The surface that the nanobody covered on its target, a DUF6894 domain-containing protein from Devosia, combined strand residues with adjoining loops. It offered aromatic and aliphatic side chains for packing, an acidic side chain, and loop backbone available for hydrogen bonding.

Target sequence: MPRYFFHVVNGEFLPDAEGMEIDALDRVKAEAIRVAGEMIRDQGFKLWQTGRYDMYVVDEQNRTQLKLSFEAEDLTGELSGEPDTAMKGTG

Starting nanobody: EVQLVESGGGLVQPGRSLTLSCAASGFDVSKYVMGWYRQAPGKQRELVALIFNNFTLYADSVKGRFTISRDNAKNSIYLQMNSLRPEDTALYYCAKSPEDNFGFLENDAAYWGQGTQVTVSS

In silico complex, binder last:
């Protein structure tokens, strides 16, 4: 059964040394979403501090098959004294 | 004990190439996340490239131009830098992940060398 590794970058690189055996790409995608969601939830404020969470799903031949990314941008300081172009950057 | 010594920096013209080297001692490079960071004057240190086992990751700004590699026999990592641009001008640091934590932090949680200067100017 194929093995996949779920490496994470969120201000630091968190390698997955163990991996998981998953026999279907759709199930790999589902697992990536589930793990990333749990990590983001459990890490509290970290996504606001780093601004970005990337997960790289890598096969046994060390080929990246999937990338899952989340982005957080704090715009509270950007609206002060600026034209409305900051709103275009959030879309 | 843990030592990282960078070399290979210099002054080059845009479009040229350089190879940076990092000789490591006190640990086995094959067992850690290793990487290159850079810091331009007045800017924060940023990740350029990392390697863990054979997995490599590059900053978007260098992807396709830079290649990280590892030579386990020489206990060294390298950064091949092609098509250099003025924006690549920076002090380049070799970095090692902490012993019981595989992460690279954007800040000083990893071991660092003293850096090697790369200046890209006409």
């Amino acid at each position: 059964m194929p093995r996949y590794f779920f490496h994470v970058v969120n201000g630091e690189f968190l390698p997955d040394a163990e991996g998981m055996e998953i026999d279907a790409l759709d199930r790999v995608k589902a697992e990536a979403i589930r793990v990333a969601g749990e990590m983001i939830r459990d890490q509290g404020f970290k996504l606001w501090q780093t601004g970005r969470y990337d997960m790289y799903v890598v096969d046994e031949q060390n080929r990246t098959q999937l990338k899952l990314s989340f982005e957080a941008e704090d715009l509270t300081g950007e609206l002060s004294g600026e034209p409305d172009t900051a709103m275009k950057g959030t879309g | 004990e843990v030592q990282l010594v960078e070399s290979g920096g210099g002054l080059v013209q845009p479009g040229r190439s350089l190879t940076l080297s990092c000789a490591a001692s006190g640990f086995d490079v094959s067992k850690y996340v290793m990487g290159w960071y850079r810091q331009a004057p007045g800017k924060q240190r940023e990740l350029v490239a990392l390697i863990f086992n054979n997995f490599t990751l590059y900053a978007d700004s260098v992807k396709g131009r830079f290649t990280i590699s590892r030579d386990n026999a020489k206990n060294s990592i390298y950064l091949q830098m092609n098509s250099l641009r003025p924006e690549d001008t920076a002090l380049y640091y070799c970095a090692k992940s902490p012993e019981d934590n595989f992460g690279f932090l954007e800040n000083d949680a990893a071991y660092w060398g003293q850096g090697t200067q790369v200046t890209v100017s006409s």

All structures and binding outcomes described here were computed, and none was measured. Numbering runs sequentially along each chain and follows no antibody scheme.

In the starting model, the nanobody's Val33 in CDR1 and Leu50, Phe52 and Phe55 in CDR2 gathered around target Phe13, while CDR3 lay along target Gly11 to Phe13. Each round made replacements in the nanobody and was compared with the reference, the best design up to that point.

## Round 1

Val33→Tyr/Phe55→Pro/Leu57→Asp/Phe104→Trp was predicted to weaken binding greatly. In the reference, Phe55 packed against target His7, Phe13, Tyr56 and Val58, and Leu57 against target Tyr56. Proline and aspartate probably suited this largely hydrophobic patch poorly, but the variant could not be placed reliably, and no single replacement could be blamed.

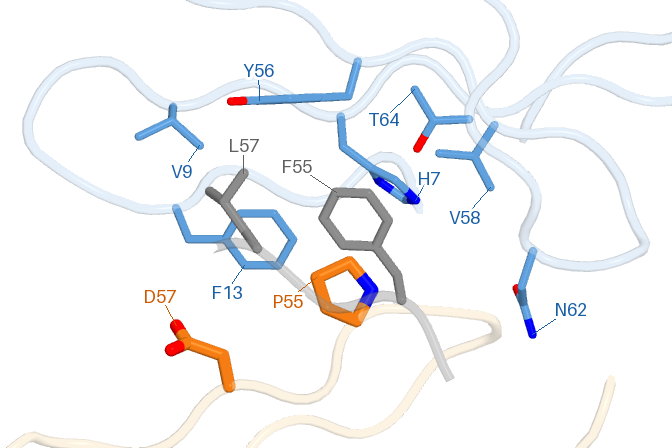
Phe55→Pro/Leu57→Asp is shown near target His7, Phe13, Tyr56 and Val58, with old side chains in gray, new ones in orange and target residues in blue. The close-ups each come from a single predicted structure, whose polar contacts are dashed; the text goes by what most predictions agree on, which may be fewer bonds.

## Round 2

Weaker binding was predicted for Val33→Trp/Leu105→Asn. Val33 had rested against target Phe13 and Pro15, and Leu105 against target Glu12. Tryptophan may have been too large for the valine's space, although no dependable pose was available to confirm this.

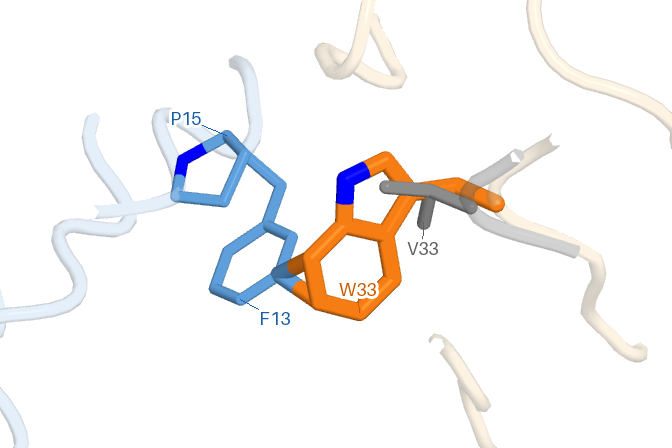
Val33→Trp is shown beside target Phe13 and Pro15.

## Round 3

Val33→Asp/Phe104→His was also predicted to weaken binding. Phe104 had only grazed target Glu12 and Phe13. The variant's placement was uncertain, but the cost of burying the charge of Asp33 against target Phe13 and Pro15 offered one explanation.

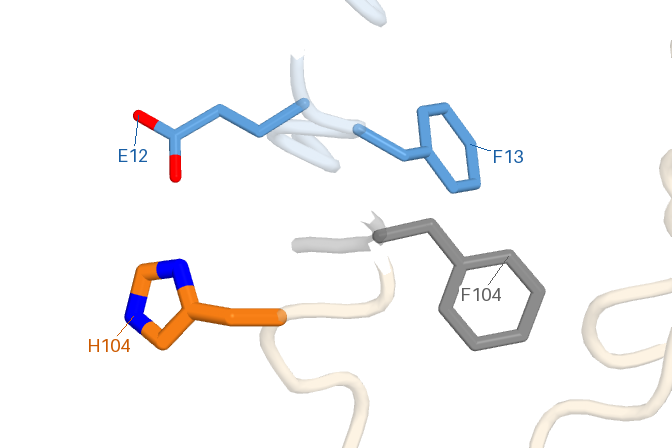
Phe104→His is shown beside target Glu12 and Phe13.

## Round 4

With Val33→Trp/Phe55→Ser/Leu57→Trp/Leu105→His, predicted binding weakened. No reliable complex emerged. Serine could hardly have matched the packing of Phe55, and the tryptophans may have crowded target Phe13 and Tyr56.

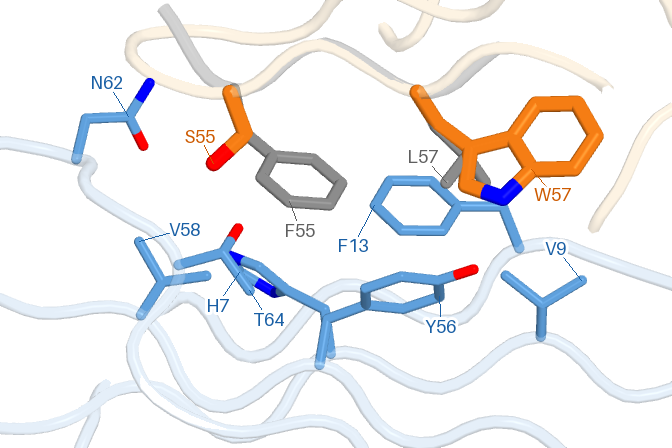
Phe55→Ser/Leu57→Trp is overlaid on the reference pose near target His7, Phe13, Tyr56 and Val58.

## Round 5

Leu105→Ser was predicted to strengthen binding and became the reference. Leucine had packed against target Glu12, whereas serine only brushed target Gly11 and Glu12. A small polar side chain may have suited this acidic neighbourhood better. The contacts alone did not explain the gain, since Gly103 also lost its backbone hydrogen bond to target Phe13.

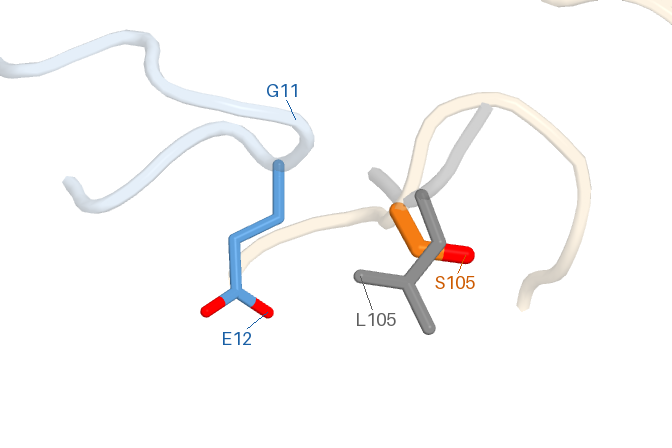
Leu105→Ser is shown beside target Gly11 and Glu12.

## Round 6

A large loss of binding was predicted for Phe55→Asn/Tyr58→Ser. The variant had no trustworthy pose. Because nanobody Tyr58 had made no persistent target contact, removal of the Phe55 ring from target His7, Phe13, Tyr56 and Val58 was the likelier cause.

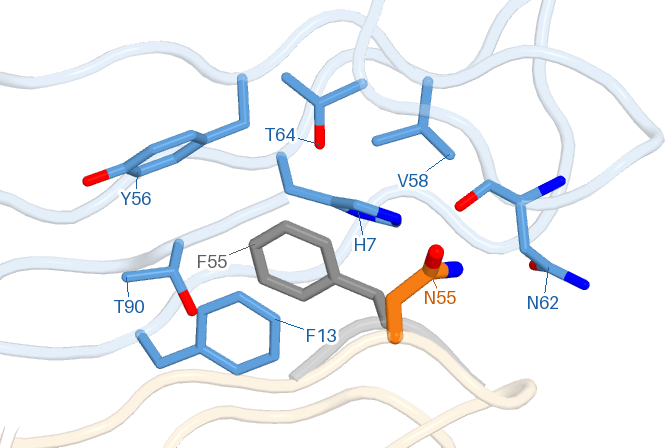
Phe55→Asn is overlaid on the reference pose near target His7, Phe13, Tyr56 and Val58.

## Round 7

Phe102→Gly left predicted binding essentially unchanged and was not kept. Both residues made only glancing contact with target Pro15, suggesting that this CDR3 ring contributed little in that pose.

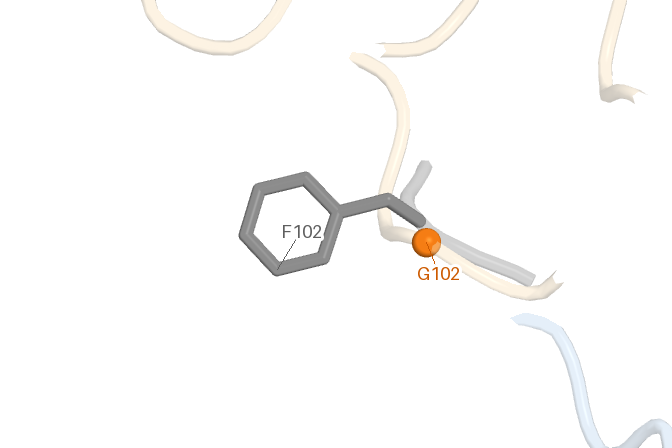
Phe102→Gly is shown with no target residue close enough to be drawn.

## Round 8

Val33→Thr/Phe102→Gly/Gly103→Arg made little difference to predicted binding, so the reference stood. Arg103 formed a salt bridge with target Glu12 and packed against target Leu14. Two changes may have offset this: Thr33 retained target Phe13 but lost Pro15, and nanobody Asp108 came close to the like-charged target Glu12.

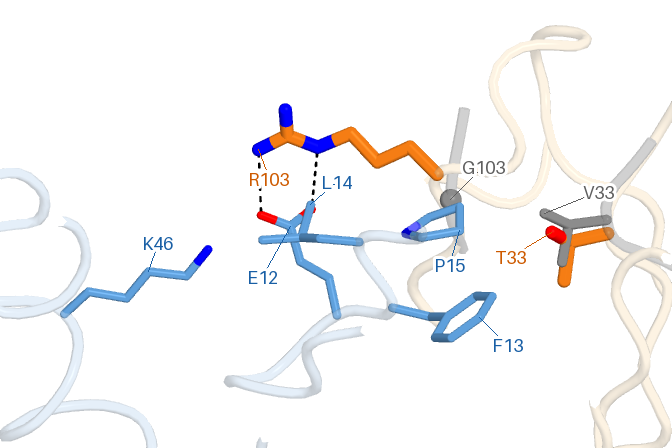
Gly103→Arg/Val33→Thr is shown with target Glu12, Phe13, Leu14 and Pro15.

## Round 9

Ala59→Trp/Gly103→Arg was predicted to strengthen binding, and both replacements were carried forward. Where glycine had hardly met the target, Arg103 again engaged target Glu12 and Leu14, while Trp59 made a new, faint contact with target Val9. The pose shifted, bringing Phe102 onto target Pro15 and Phe104 onto target Phe13. Closer seating of CDR3 plausibly explained the gain, but neither replacement was tested alone.

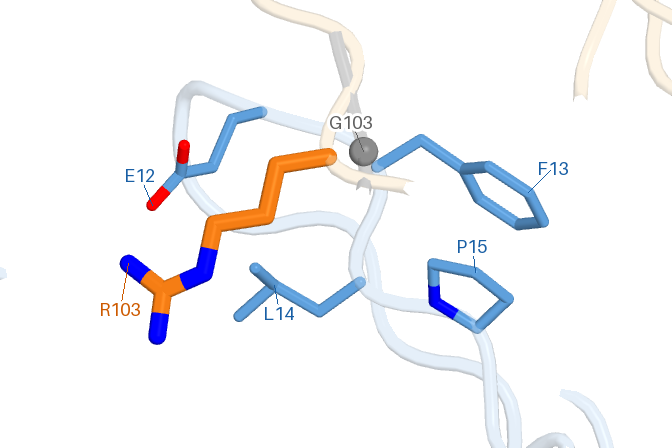
Gly103→Arg is shown with target Glu12, Phe13, Leu14 and Pro15.

## Round 10

Binding was predicted to weaken sharply with Phe52→Trp/Asn54→Ala/Trp59→Ala/Ala109→Asp. Trp52 added target Ala17 to its contacts, Ala54 still met target Asn62, and neither Ala59 nor Asp109 steadily touched the target. The damage seemed to lie in CDR3, where Phe102 left target Pro15, Arg103 lost its salt bridge, and Glu106 lost a backbone hydrogen bond to target Gly11.

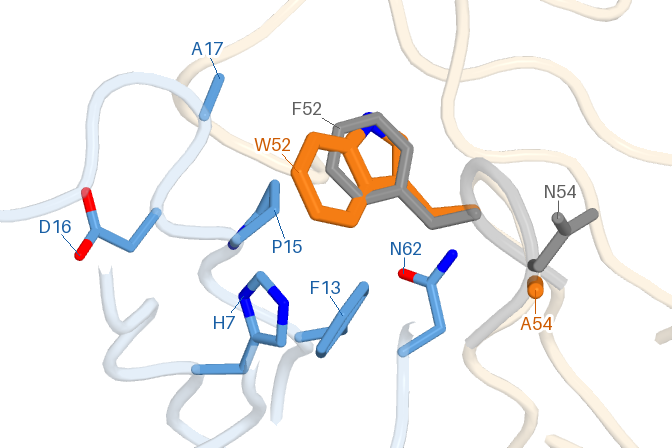
Phe52→Trp/Asn54→Ala is shown with target His7, Phe13, Pro15, Ala17 and Asn62.

## Round 11

Asn54→Glu/Trp59→Val/Arg103→Tyr/Glu106→Leu was predicted to weaken binding. Glu54 stayed against target Asn62, but Tyr103 reproduced neither the salt bridge to target Glu12 nor the packing on target Leu14. Leu106 lost both packing and hydrogen bonding to target Gly11, which again pointed to a looser CDR3.

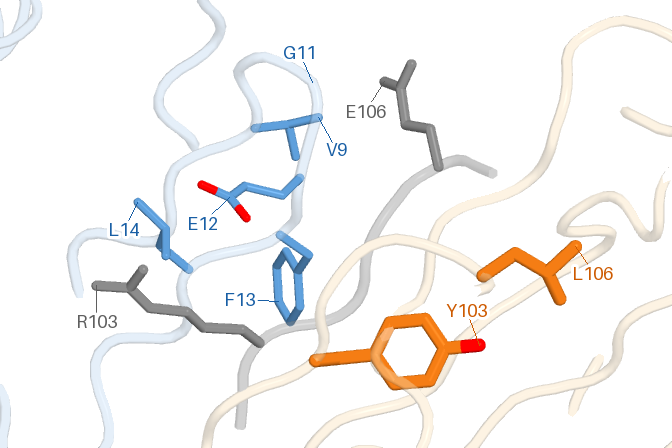
Arg103→Tyr/Glu106→Leu is shown with target Gly11, Glu12, Phe13 and Leu14.

## Round 12

On its own, Val33→Thr was about neutral for predicted binding and was not adopted. Threonine, similar in size to valine, preserved the packing on target Phe13. The Arg103 salt bridge and the packing of Phe104 both disappeared, suggesting that neither was essential.

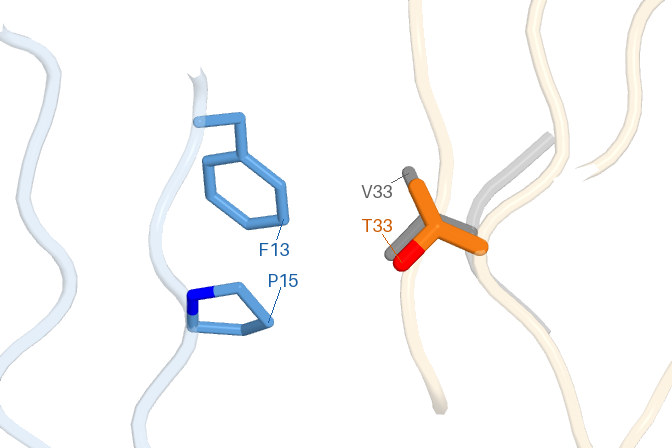
Val33→Thr is shown beside target Phe13 and Pro15.

## Round 13

The single replacement Phe104→Trp was predicted to weaken binding greatly. Tryptophan kept both the packing and the backbone hydrogen bond with target Phe13, yet Glu106 lost its backbone bond to target Gly11. The larger ring may have displaced the neighbouring stretch of CDR3.

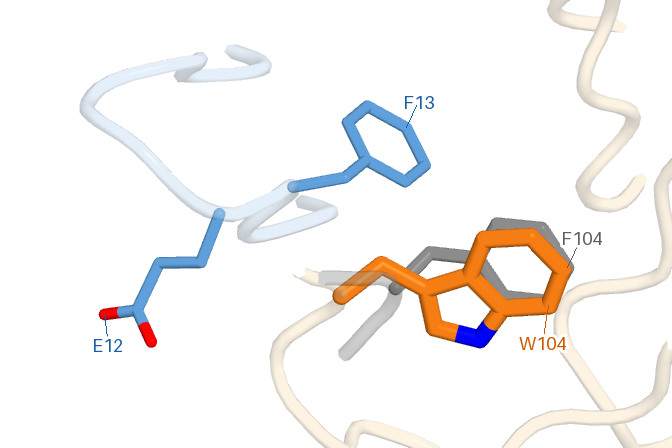
Phe104→Trp is shown beside target Glu12 and Phe13.

## Round 14

Stronger binding was predicted for Val33→Thr/Phe52→Trp/Phe102→Gly/Glu106→Ile, which became the reference. Ile106 kept the backbone bond to target Gly11 and extended its packing to target Val9 and Glu12, while removing a negative charge near the latter. Trp52 reached target Ala17, perhaps compensating for the packing on Pro15 and Ala17 given up with Phe102. Thr33 remained on target Phe13. Credit could not be apportioned, and Trp52 had also been part of the much weaker prediction in round 10.

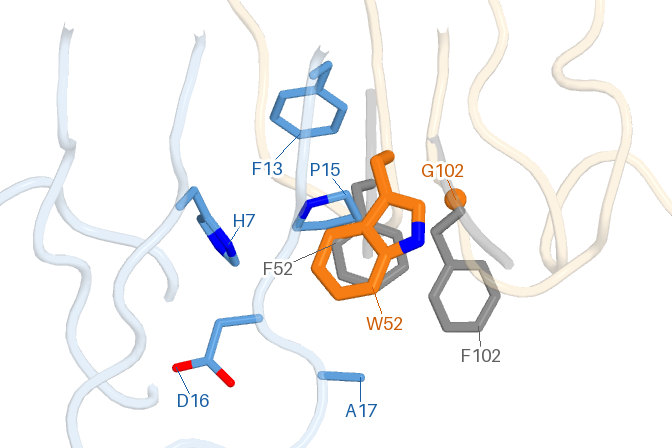
Phe52→Trp/Phe102→Gly is shown with target His7, Phe13, Pro15 and Ala17.

## Round 15

Leu50→Trp/Phe55→Val/Arg103→Lys/Ile106→Leu was predicted to weaken binding severely. No credible pose was obtained, as in every round that replaced Phe55. Valine probably covered too little of that ring's patch, though Trp50 may also have crowded target Phe13, and the CDR3 replacements may have contributed.

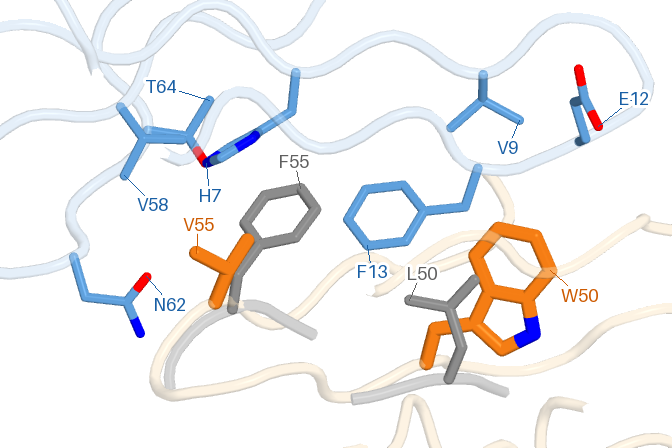
Phe55→Val/Leu50→Trp is shown with target His7, Val9, Phe13 and Val58.

## Round 16

Asp28→Thr/Leu50→Phe/Trp59→Asp was predicted to strengthen binding and was retained. Phe50 packed against target Phe13 as leucine had, while Thr33 lost its packing there. Positions 28 and 59 had no lasting target contact before or after. Better aromatic packing by Phe50 was therefore a reasonable inference, though no variant isolated it.

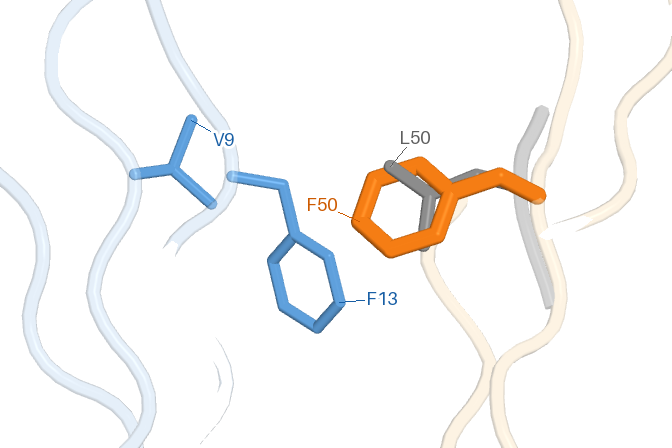
Leu50→Phe is shown beside target Val9 and Phe13.

## The resulting interface

The round 16 design was the best overall and was predicted to bind far more strongly than the start. It carried Asp28→Thr/Val33→Thr/Leu50→Phe/Phe52→Trp/Ala59→Asp/Phe102→Gly/Gly103→Arg/Leu105→Ser/Glu106→Ile.

Final nanobody: EVQLVESGGGLVQPGRSLTLSCAASGFTVSKYTMGWYRQAPGKQRELVAFIWNNFTLYDDSVKGRFTISRDNAKNSIYLQMNSLRPEDTALYYCAKSPEDNGRFSINDAAYWGQGTQVTVSS

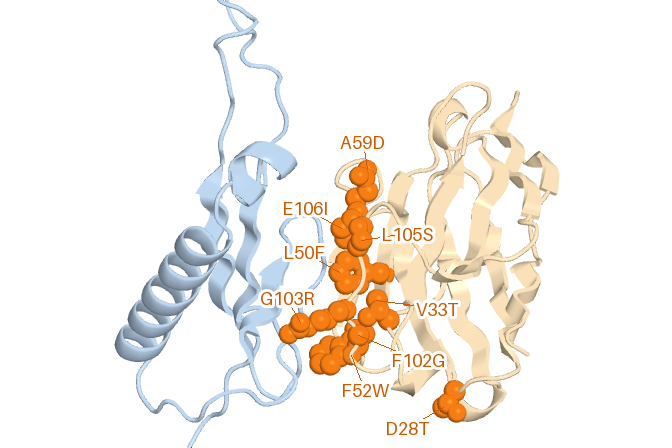
The whole final complex is shown with the target in pale blue, the nanobody in pale orange and side chains that differ from the start as orange spheres.

The predictions favored an aromatic enclosure of target Phe13, built from nanobody Phe50, Trp52, Phe55 and Phe104. Phe55 also covered target His7, Tyr56 and Val58, supported by Leu57 on target Tyr56 and by Asn54, which hydrogen-bonded to target Asn62. In CDR3 they favored a small polar serine at 105 and, in combination with other replacements, arginine at 103 against target Leu14 and isoleucine at 106 against target Val9, Gly11 and Glu12. Backbone hydrogen bonds from Phe104 to target Phe13 and from Ile106 to target Gly11 held this loop, whereas the Arg103 salt bridge was absent from the final model.

The predictions disfavored tryptophan at 104, and every combination that replaced Phe55 or put a bulky aromatic or an aspartate at 33, where valine and threonine were both tolerated. They also went against each variant in which position 106 was seen to lose its backbone hydrogen bond to target Gly11.